Q: What is the target, and where is its site?

A: It is a DUF2442 domain-containing protein from Hyphomicrobiales, possibly just one domain of it. The site spans strands, loops and helices, mixing acidic and hydrophobic side chains. All structures and binding effects here are computed, not measured.

Q: Here is the target sequence: MTSLEFETEEMRPVKAWCTKGEVHVTLADGRTISAPLWWYPFLSGLDEDGLNDIELMYEGIWWSQADEGISVKSMFLGQKMPGAKEPERAA

And the starting binder, a nanobody numbered sequentially rather than by an antibody scheme: EVQLVESGGGLVQPGGSLTLSCAASGSIFSSYSLAWYRQAPGKKRELVAGISSDGKTFYMDSVKGRFTISRDNAKNSVYLQMNSLRAEDTAVYYCAASQTQSPTDIRRYWGQGTLVTVSS

Structure prediction before any mutation:
């Protein structure tokens, strides 16, 4: 199995934002990848403004108000942070 | 753990130059990506320039051609050469080191910052 290369110019984030329940990252090669926000428990205390207050890093994205970030690699590999709990559905 | 100490900030006139230095402690410096960020009053902290562990560089568009990032792994140091400074470059500049080799964990270390003021 071939390893993916993630710290390349093609994978550098150029835009990031959140919608209801998801974070989206557009990469320099034009692809957009998304992940559910519940994967990242550190985000649970942020309001909409905090969720969209995102710094672009070379290797990923960083939320200023949480002082935490995620890598593009983790998004591609489908990796949740420890402690992630899928929300229960409403009745 | 990595500790980072910035130096080289100060007051400079528009069109002037400064070199910022960041000294790192830690035996694994060569495996980290290094970057300079800045935070101007009333604005969020933003990436200015980055350099990967294998030496690839990235710059925000507003500093390309004026700023140069470099690293010296033997001295555990990263530098930012800033030329043709403008008032808009006034900010606290932060050195950062990051490692993303754990897909579920970004380890990121910050210095305390060095103030650059560009004023006539």
């Amino acid at each position: 199995m071939t390893s993916l290369e993630f710290e390349t110019e093609e994978m550098r984030p150029v835009k990031a934002w959140c919608t209801k329940g998801e974070v989206h990252v557009t990469l320099a090669d034009g692809r957009t990848i998304s992940a559910p926000l519940w994967w990242y428990p550190f985000l649970s205390g942020l309001d909409e403004d905090g969720l969209n207050d995102i710094e672009l890093m070379y290797e990923g994205i960083w939320w200023s108000q949480a002082d935490e970030g995620i890598s593009v690699k983790s998004m591609f590999l489908g990796q949740k942070m420890p402690g992630a709990k899928e929300p229960e559905r409403a009745a | 753990e990595v500790q980072l100490v910035e130096s080289g900030g100060g007051l400079v006139q528009p069109g002037g130059s400064l070199t910022l230095s960041c000294a790192a402690s830690g035996s694994i410096f060569s495996s980290y990506s290094l970057a300079w960020y800045r935070q101007a009053p009333g604005k969020k902290r933003e990436l200015v320039a980055g350099i990967s562990s294998d030496g690839k560089t990235f710059y925000m568009d507003s500093v390309k051609g004026r700023f140069t990032i470099s690293r010296d792994n033997a001295k555990n140091s990263v530098y930012l050469q800033m030329n043709s400074l403008r008032a808009e470059d006034t900010a606290v500049y932060y050195c950062a080191a990051s490692q993303t080799q754990s897909p579920t964990d970004i380890r990121r270390y910050w210095g305390q910052g060095t103030l650059v003021t560009v004023s006539s």

Binder F58 rests against target R12 and Y58, while binder R108 salt-bridges target E55 and touches M57 and W62. What happens to binding with F58W+R108Y?

A: Predicted binding stays level, so the starting design remains the current lead. W58 adds a hydrogen bond to target E9, and Y108 trades the salt bridge for a hydrogen bond to target E59. Gains and losses may cancel.

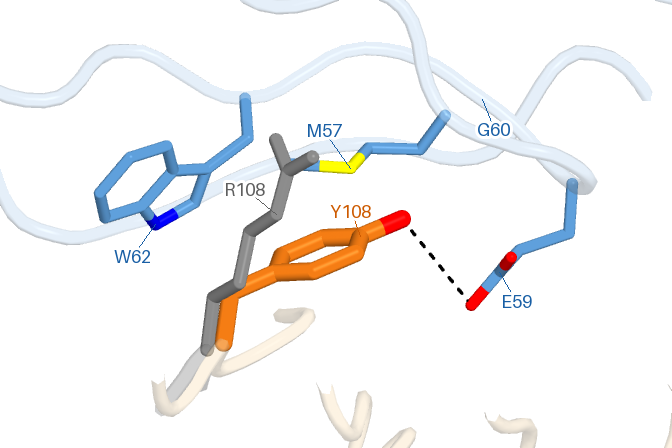
R108Y near target M57, E59 and W62, with the old binder overlaid on the new pose (old side chain gray, new orange, target blue). These views use one predicted model apiece and draw its polar contacts as dashes; the text goes by what most predictions agree on, which may be fewer bonds.

Q: In CDR3, P103 and T104 touch target Q79, and P103's backbone hydrogen-bonds to target S74. Is P103S+T104S tighter, looser or the same?

A: About the same, as modelled. S103 hydrogen-bonds to target S71 and Q79, perhaps compensating for S104, which only skims the surface.

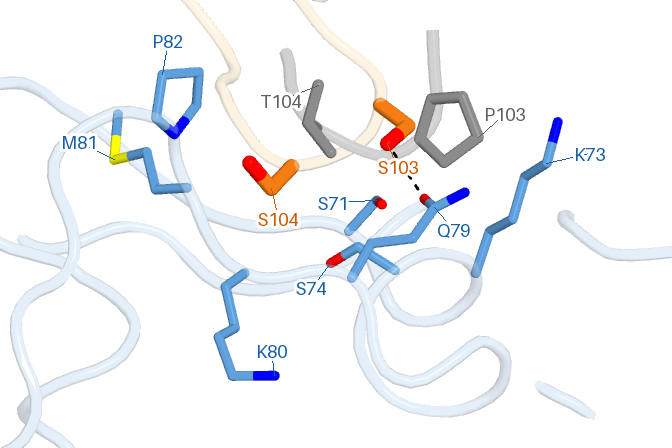
P103S+T104S near target S71, S74 and Q79.

Q: Binder S98 hydrogen-bonds to target E59. Would F58Y+S98E, which also alters the ring beside target R12, outcompete the current lead?

A: Plausibly not; they are predicted to be evenly matched. The tyrosine adds contact with target E9, while E98 exchanges E59 for target M57 and the Y58 backbone, apparently an even trade.

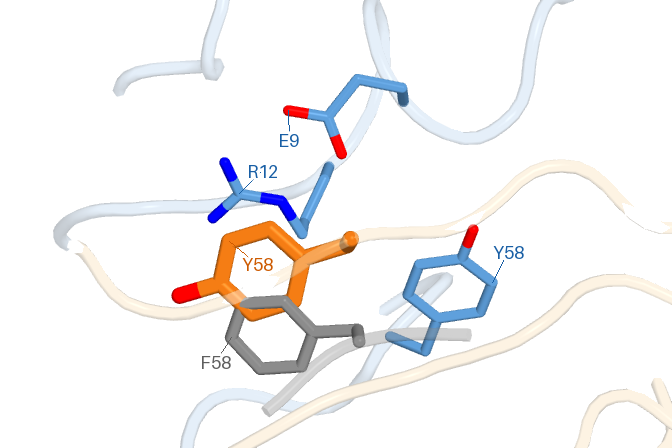
F58Y near target E9, R12 and Y58.

Q: What happens with S98K+R108Q, which replaces the binder's partners for target E59 and E55?

A: Predicted binding deteriorates. The complex is too uncertain for its contacts to explain why, or to say which mutation is responsible.

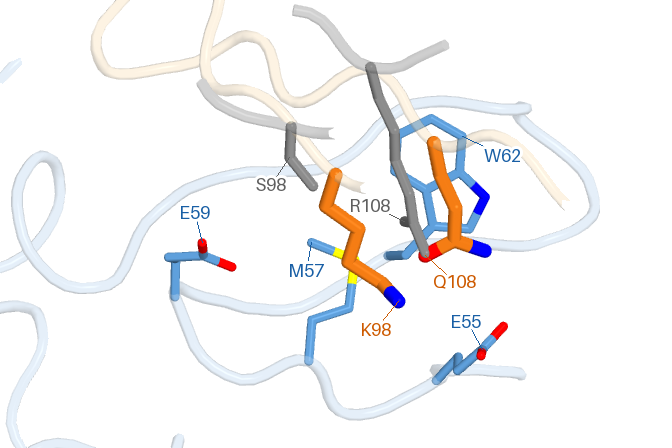
S98K+R108Q with target E55, M57, E59 and W62.

Q: What is the verdict on F58Y+S98D, again changing the residues beside target R12 and E59?

A: The same predicted binding. The tyrosine hydrogen-bonds to target Y58's backbone, but D98 sits near the similarly charged target E59, which may offset that.

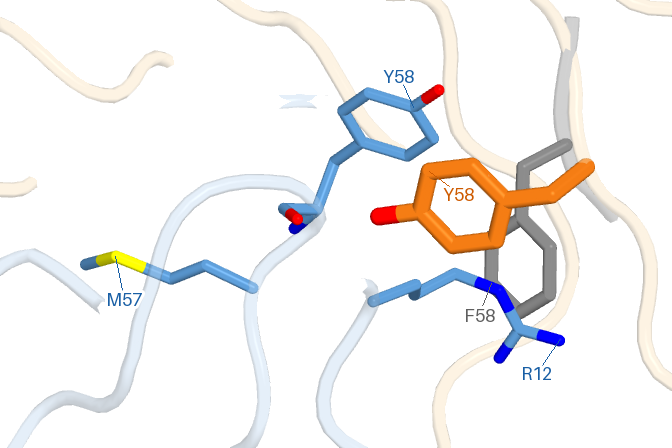
F58Y beside target R12, M57 and Y58.

Q: Binder K56, in CDR2, grazes target E7 and Y58, and binder P103 meets target S74 and Q79. Would K56R+P103Q outcompete the current lead?

A: Plausibly not; the prediction is a tie. Both new residues make only glancing contact, suggesting that the proline's contacts are dispensable.

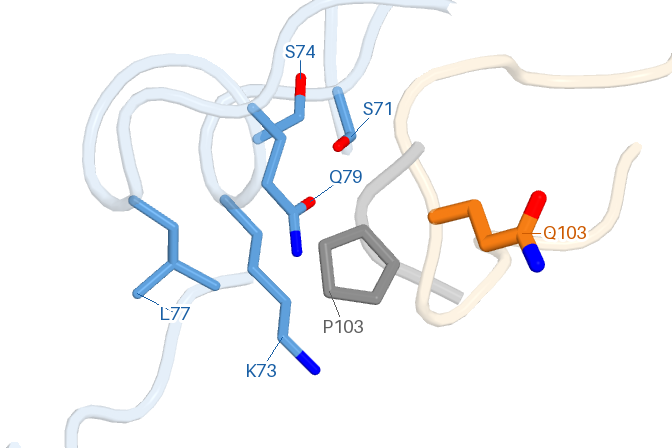
P103Q near target S71, S74 and Q79.

Q: Binder T104 touches target Q79, while binder D105 has no consistent partner. What happens with T104V+D105Q?

A: Predicted binding improves, and this mutant becomes the current lead. V104 nestles among target Y40, I70, S74, Q79 and M81, and Q105 hydrogen-bonds to target E68. The loop also pairs with the target backbone at G69 and S71. Valine probably suits this partly hydrophobic patch, and glutamine removes a negative charge near E68; either could matter.

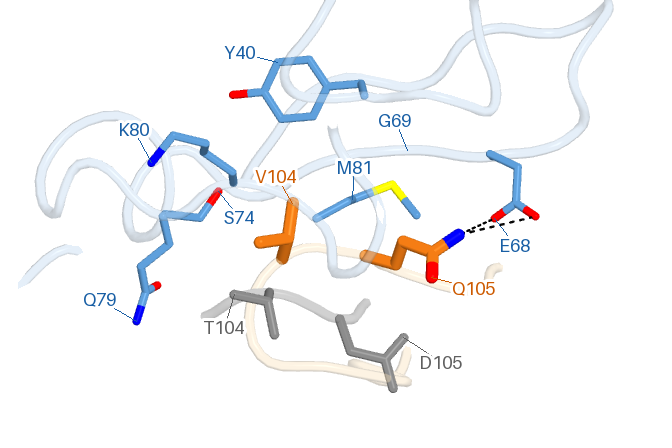
T104V+D105Q near target Y40, E68, Q79 and M81.

Q: Binder S52 lies against target Y58, and binder R108 still reaches across target M57 and W62 to E55. Is S52N+R108V tighter, looser or the same?

A: Tighter, as predicted here, and both mutations carry forward. N52 stays against target Y58. V108 gives up its salt bridge but keeps target M57 and W62, while framework Y37 and W110 close onto M57 and framework R45 pairs with E55. A compact hydrophobic side chain may let the framework settle closer, though its effect is not isolated.

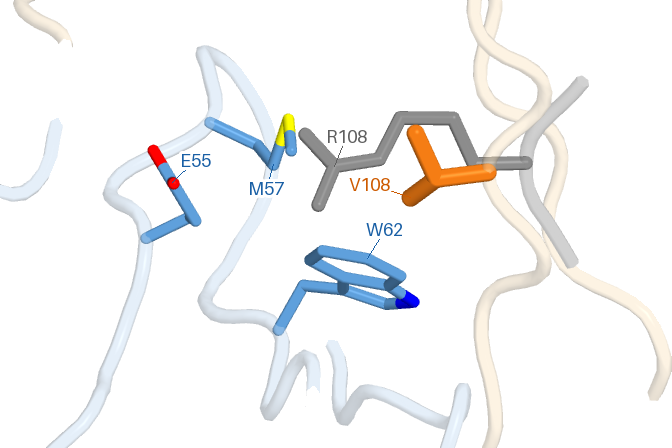
R108V near target E55, M57 and W62.

Q: S33, in CDR1, now only brushes target E7 and E59, and binder F58 still meets target R12 and Y58. Would S33I+F58I outcompete the current lead?

A: Yes, it is expected to, and it takes over. I33 contacts target E7, Y58 and E59, while I58 adds target T8 and E9. Together the branched side chains seem to fit more snugly around target Y58.

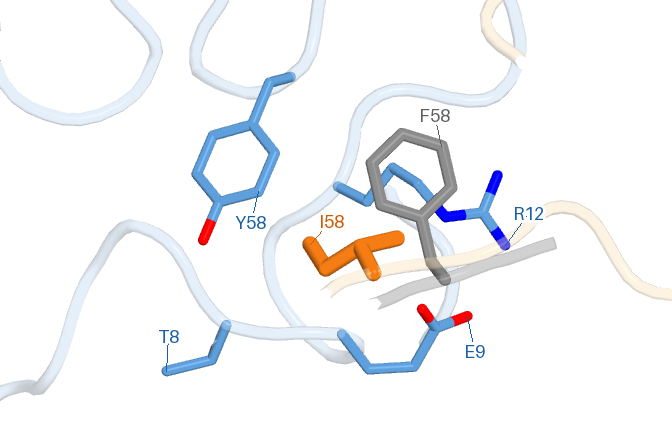
F58I near target T8, E9, R12 and Y58.

Q: Binder N52 hydrogen-bonds to target E7 and touches Y58; binder S102 grazes target P82. What happens with N52G+S102G?

A: Computed binding stays level, and neither is kept. G52's backbone hydrogen-bonds to target Y58, possibly replacing the lost bond, and G102 has no lasting contact.

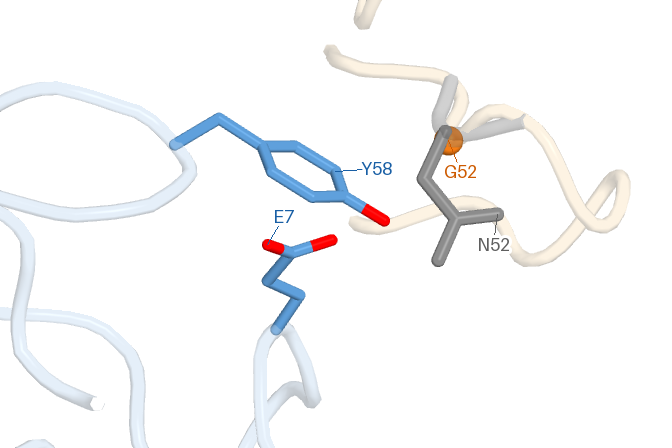
N52G near target E7 and Y58.

Q: Binder I51 hardly reaches target Y58, while binder I106 lies on target E59, G60 and G69 through S71. What is the verdict on I51T+I106M?

A: Tighter in the prediction, making this the current lead. M106 keeps the backbone bond to target G69 and extends to M57 and W62, while T51 remains peripheral. Methionine's longer, flexible hydrophobic chain is a plausible reason, although both changed together.

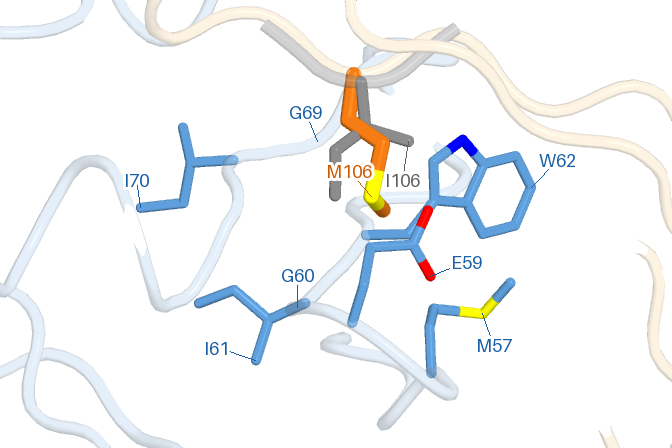
I106M near target M57, G60, W62 and G69.

Q: Would N52S+M106R, replacing the hydrogen-bond partner of target E7 and that methionine on M57 and W62, outcompete the current lead?

A: No, it is predicted to lose. R106 gains a salt bridge to target E59 but leaves M57 and W62, and S52 lacks the E7 bond. The charge pair apparently cannot repay those losses.

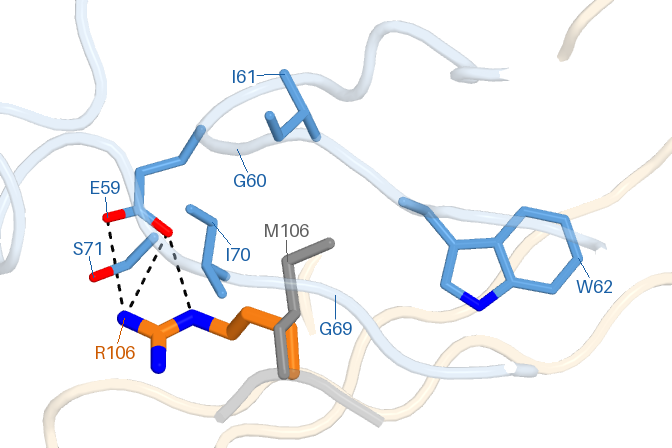
M106R near target E59, W62, G69 and S71.

Q: Binder I33 sits against target E7, Y58 and E59, and binder S98 hydrogen-bonds to that E59. What happens with I33W+S98Y?

A: Predicted binding deteriorates sharply. Y98 finds contacts along target M57 to E59, but W33 retains only target Y58, which binder Y37 and L47 lose. Binder N52 also loses its E7 bond. Two bulky rings probably crowd their neighbours out of place.

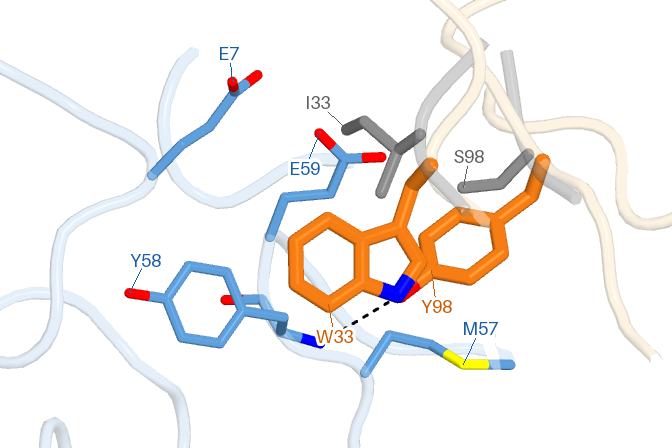
I33W+S98Y near target E7, M57, Y58 and E59.

Q: Binder T51 skims target Y58, while binder Q105 touches target F42 and M81 and bonds to E68. Is T51I+Q105S tighter, looser or the same?

A: The same, as computed, so the current lead stands. S105 keeps the bond to target E68, and I51 stays peripheral. Restoring I51 without evident cost suggests that M106 drove the earlier gain.

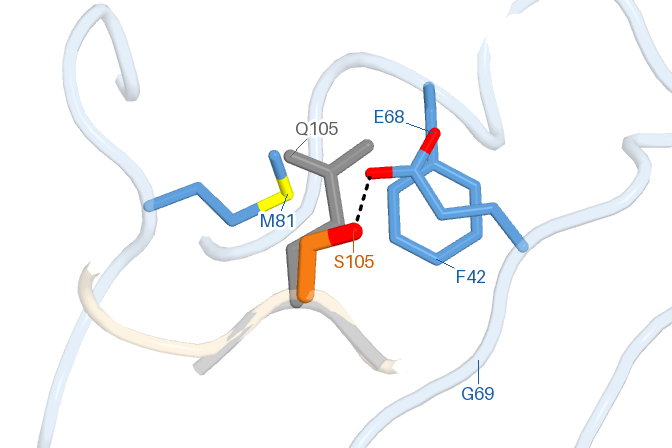
Q105S near target F42, E68 and M81.

Q: Binder G50 and T51 both sit at the edge of contact with target Y58. Would G50Q+T51I outcompete the current lead?

A: No, it is expected to lose heavily. Q50 presses on target Y58, while binder I33 loses that ring and binder N52 loses target E7. Since T51I is tolerated in the previous mutant, crowding by Q50 is the likelier cause.

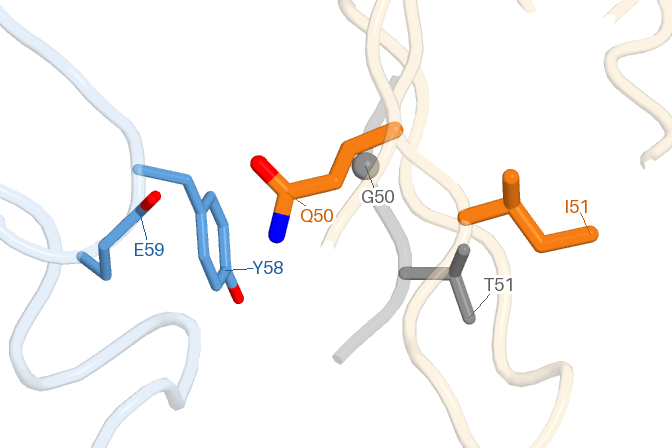
G50Q+T51I near target Y58 and E59.

Q: Binder K56 hydrogen-bonds to target F6 and Y58 and touches T8; binder I58 covers target T8, E9, R12 and Y58. What happens with K56G+I58T?

A: Modelled binding deteriorates. G56 makes almost no contact, and T58 bonds to target E9's backbone but loses T8 and R12. The smaller side chains probably cover too little surface.

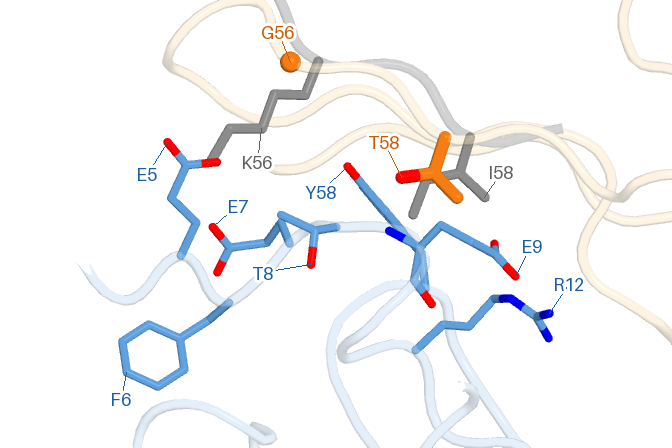
K56G+I58T near target F6, T8, E9, R12 and Y58.

Q: What is the verdict on I58Y+S98E, replacing that isoleucine beside target T8 and the serine bonded to target E59?

A: Looser, by prediction. The tyrosine misses target T8, E98 shifts to target M57 and Y58, and binder N52 and K56 lose their bonds to target E7 and F6. The same pair is neutral in the starting design, so it may disturb a fit that the current lead has since gained.

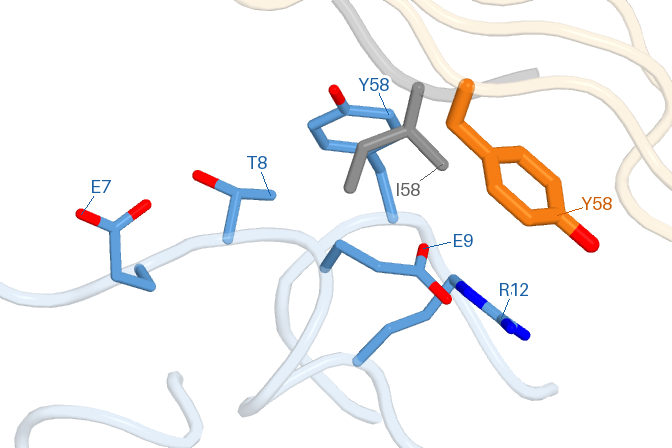
I58Y near target T8, E9, R12 and Y58.

Q: Which design comes out best overall?

A: The one carrying S33I+I51T+S52N+F58I+T104V+D105Q+I106M+R108V. It is predicted to bind far better than the start, with a confidently modelled interface.

Its sequence is: EVQLVESGGGLVQPGGSLTLSCAASGSIFSSYILAWYRQAPGKKRELVAGTNSDGKTIYMDSVKGRFTISRDNAKNSVYLQMNSLRAEDTAVYYCAASQTQSPVQMRVYWGQGTLVTVSS

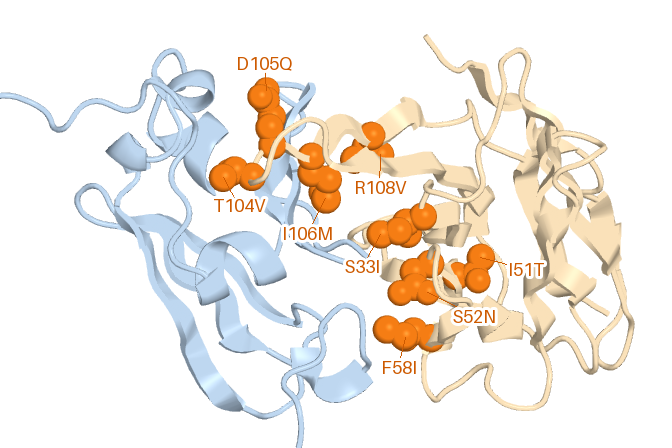
The whole complex, with the target pale blue, the binder pale orange and the mutated side chains as orange spheres.

Q: What does this target want from a binder?

A: The predictions favor a hydrophobic CDR3 face: V104 against target Y40, I70 and M81, and M106 and V108 over target M57 and W62, supported by framework Y37 and W110. A neutral polar residue at binder 105 can bond to target E68, while binder R45 and R107 supply salt bridges to target E55 and E68.

Around target Y58 and the stretch from F6 to R12, they favor isoleucine at binder 33 and 58, glycine at 50, and the reach of K56. Binder N52 and S98 add hydrogen bonds, though these sometimes appear replaceable.

Because the mutations come in pairs, individual preferences remain inferences. With that caution, the predictions argue against bulk at binder 50, large rings at 33 and 98 together, shrinking 56 and 58 together, and trading hydrophobic contact at 106 for a charge.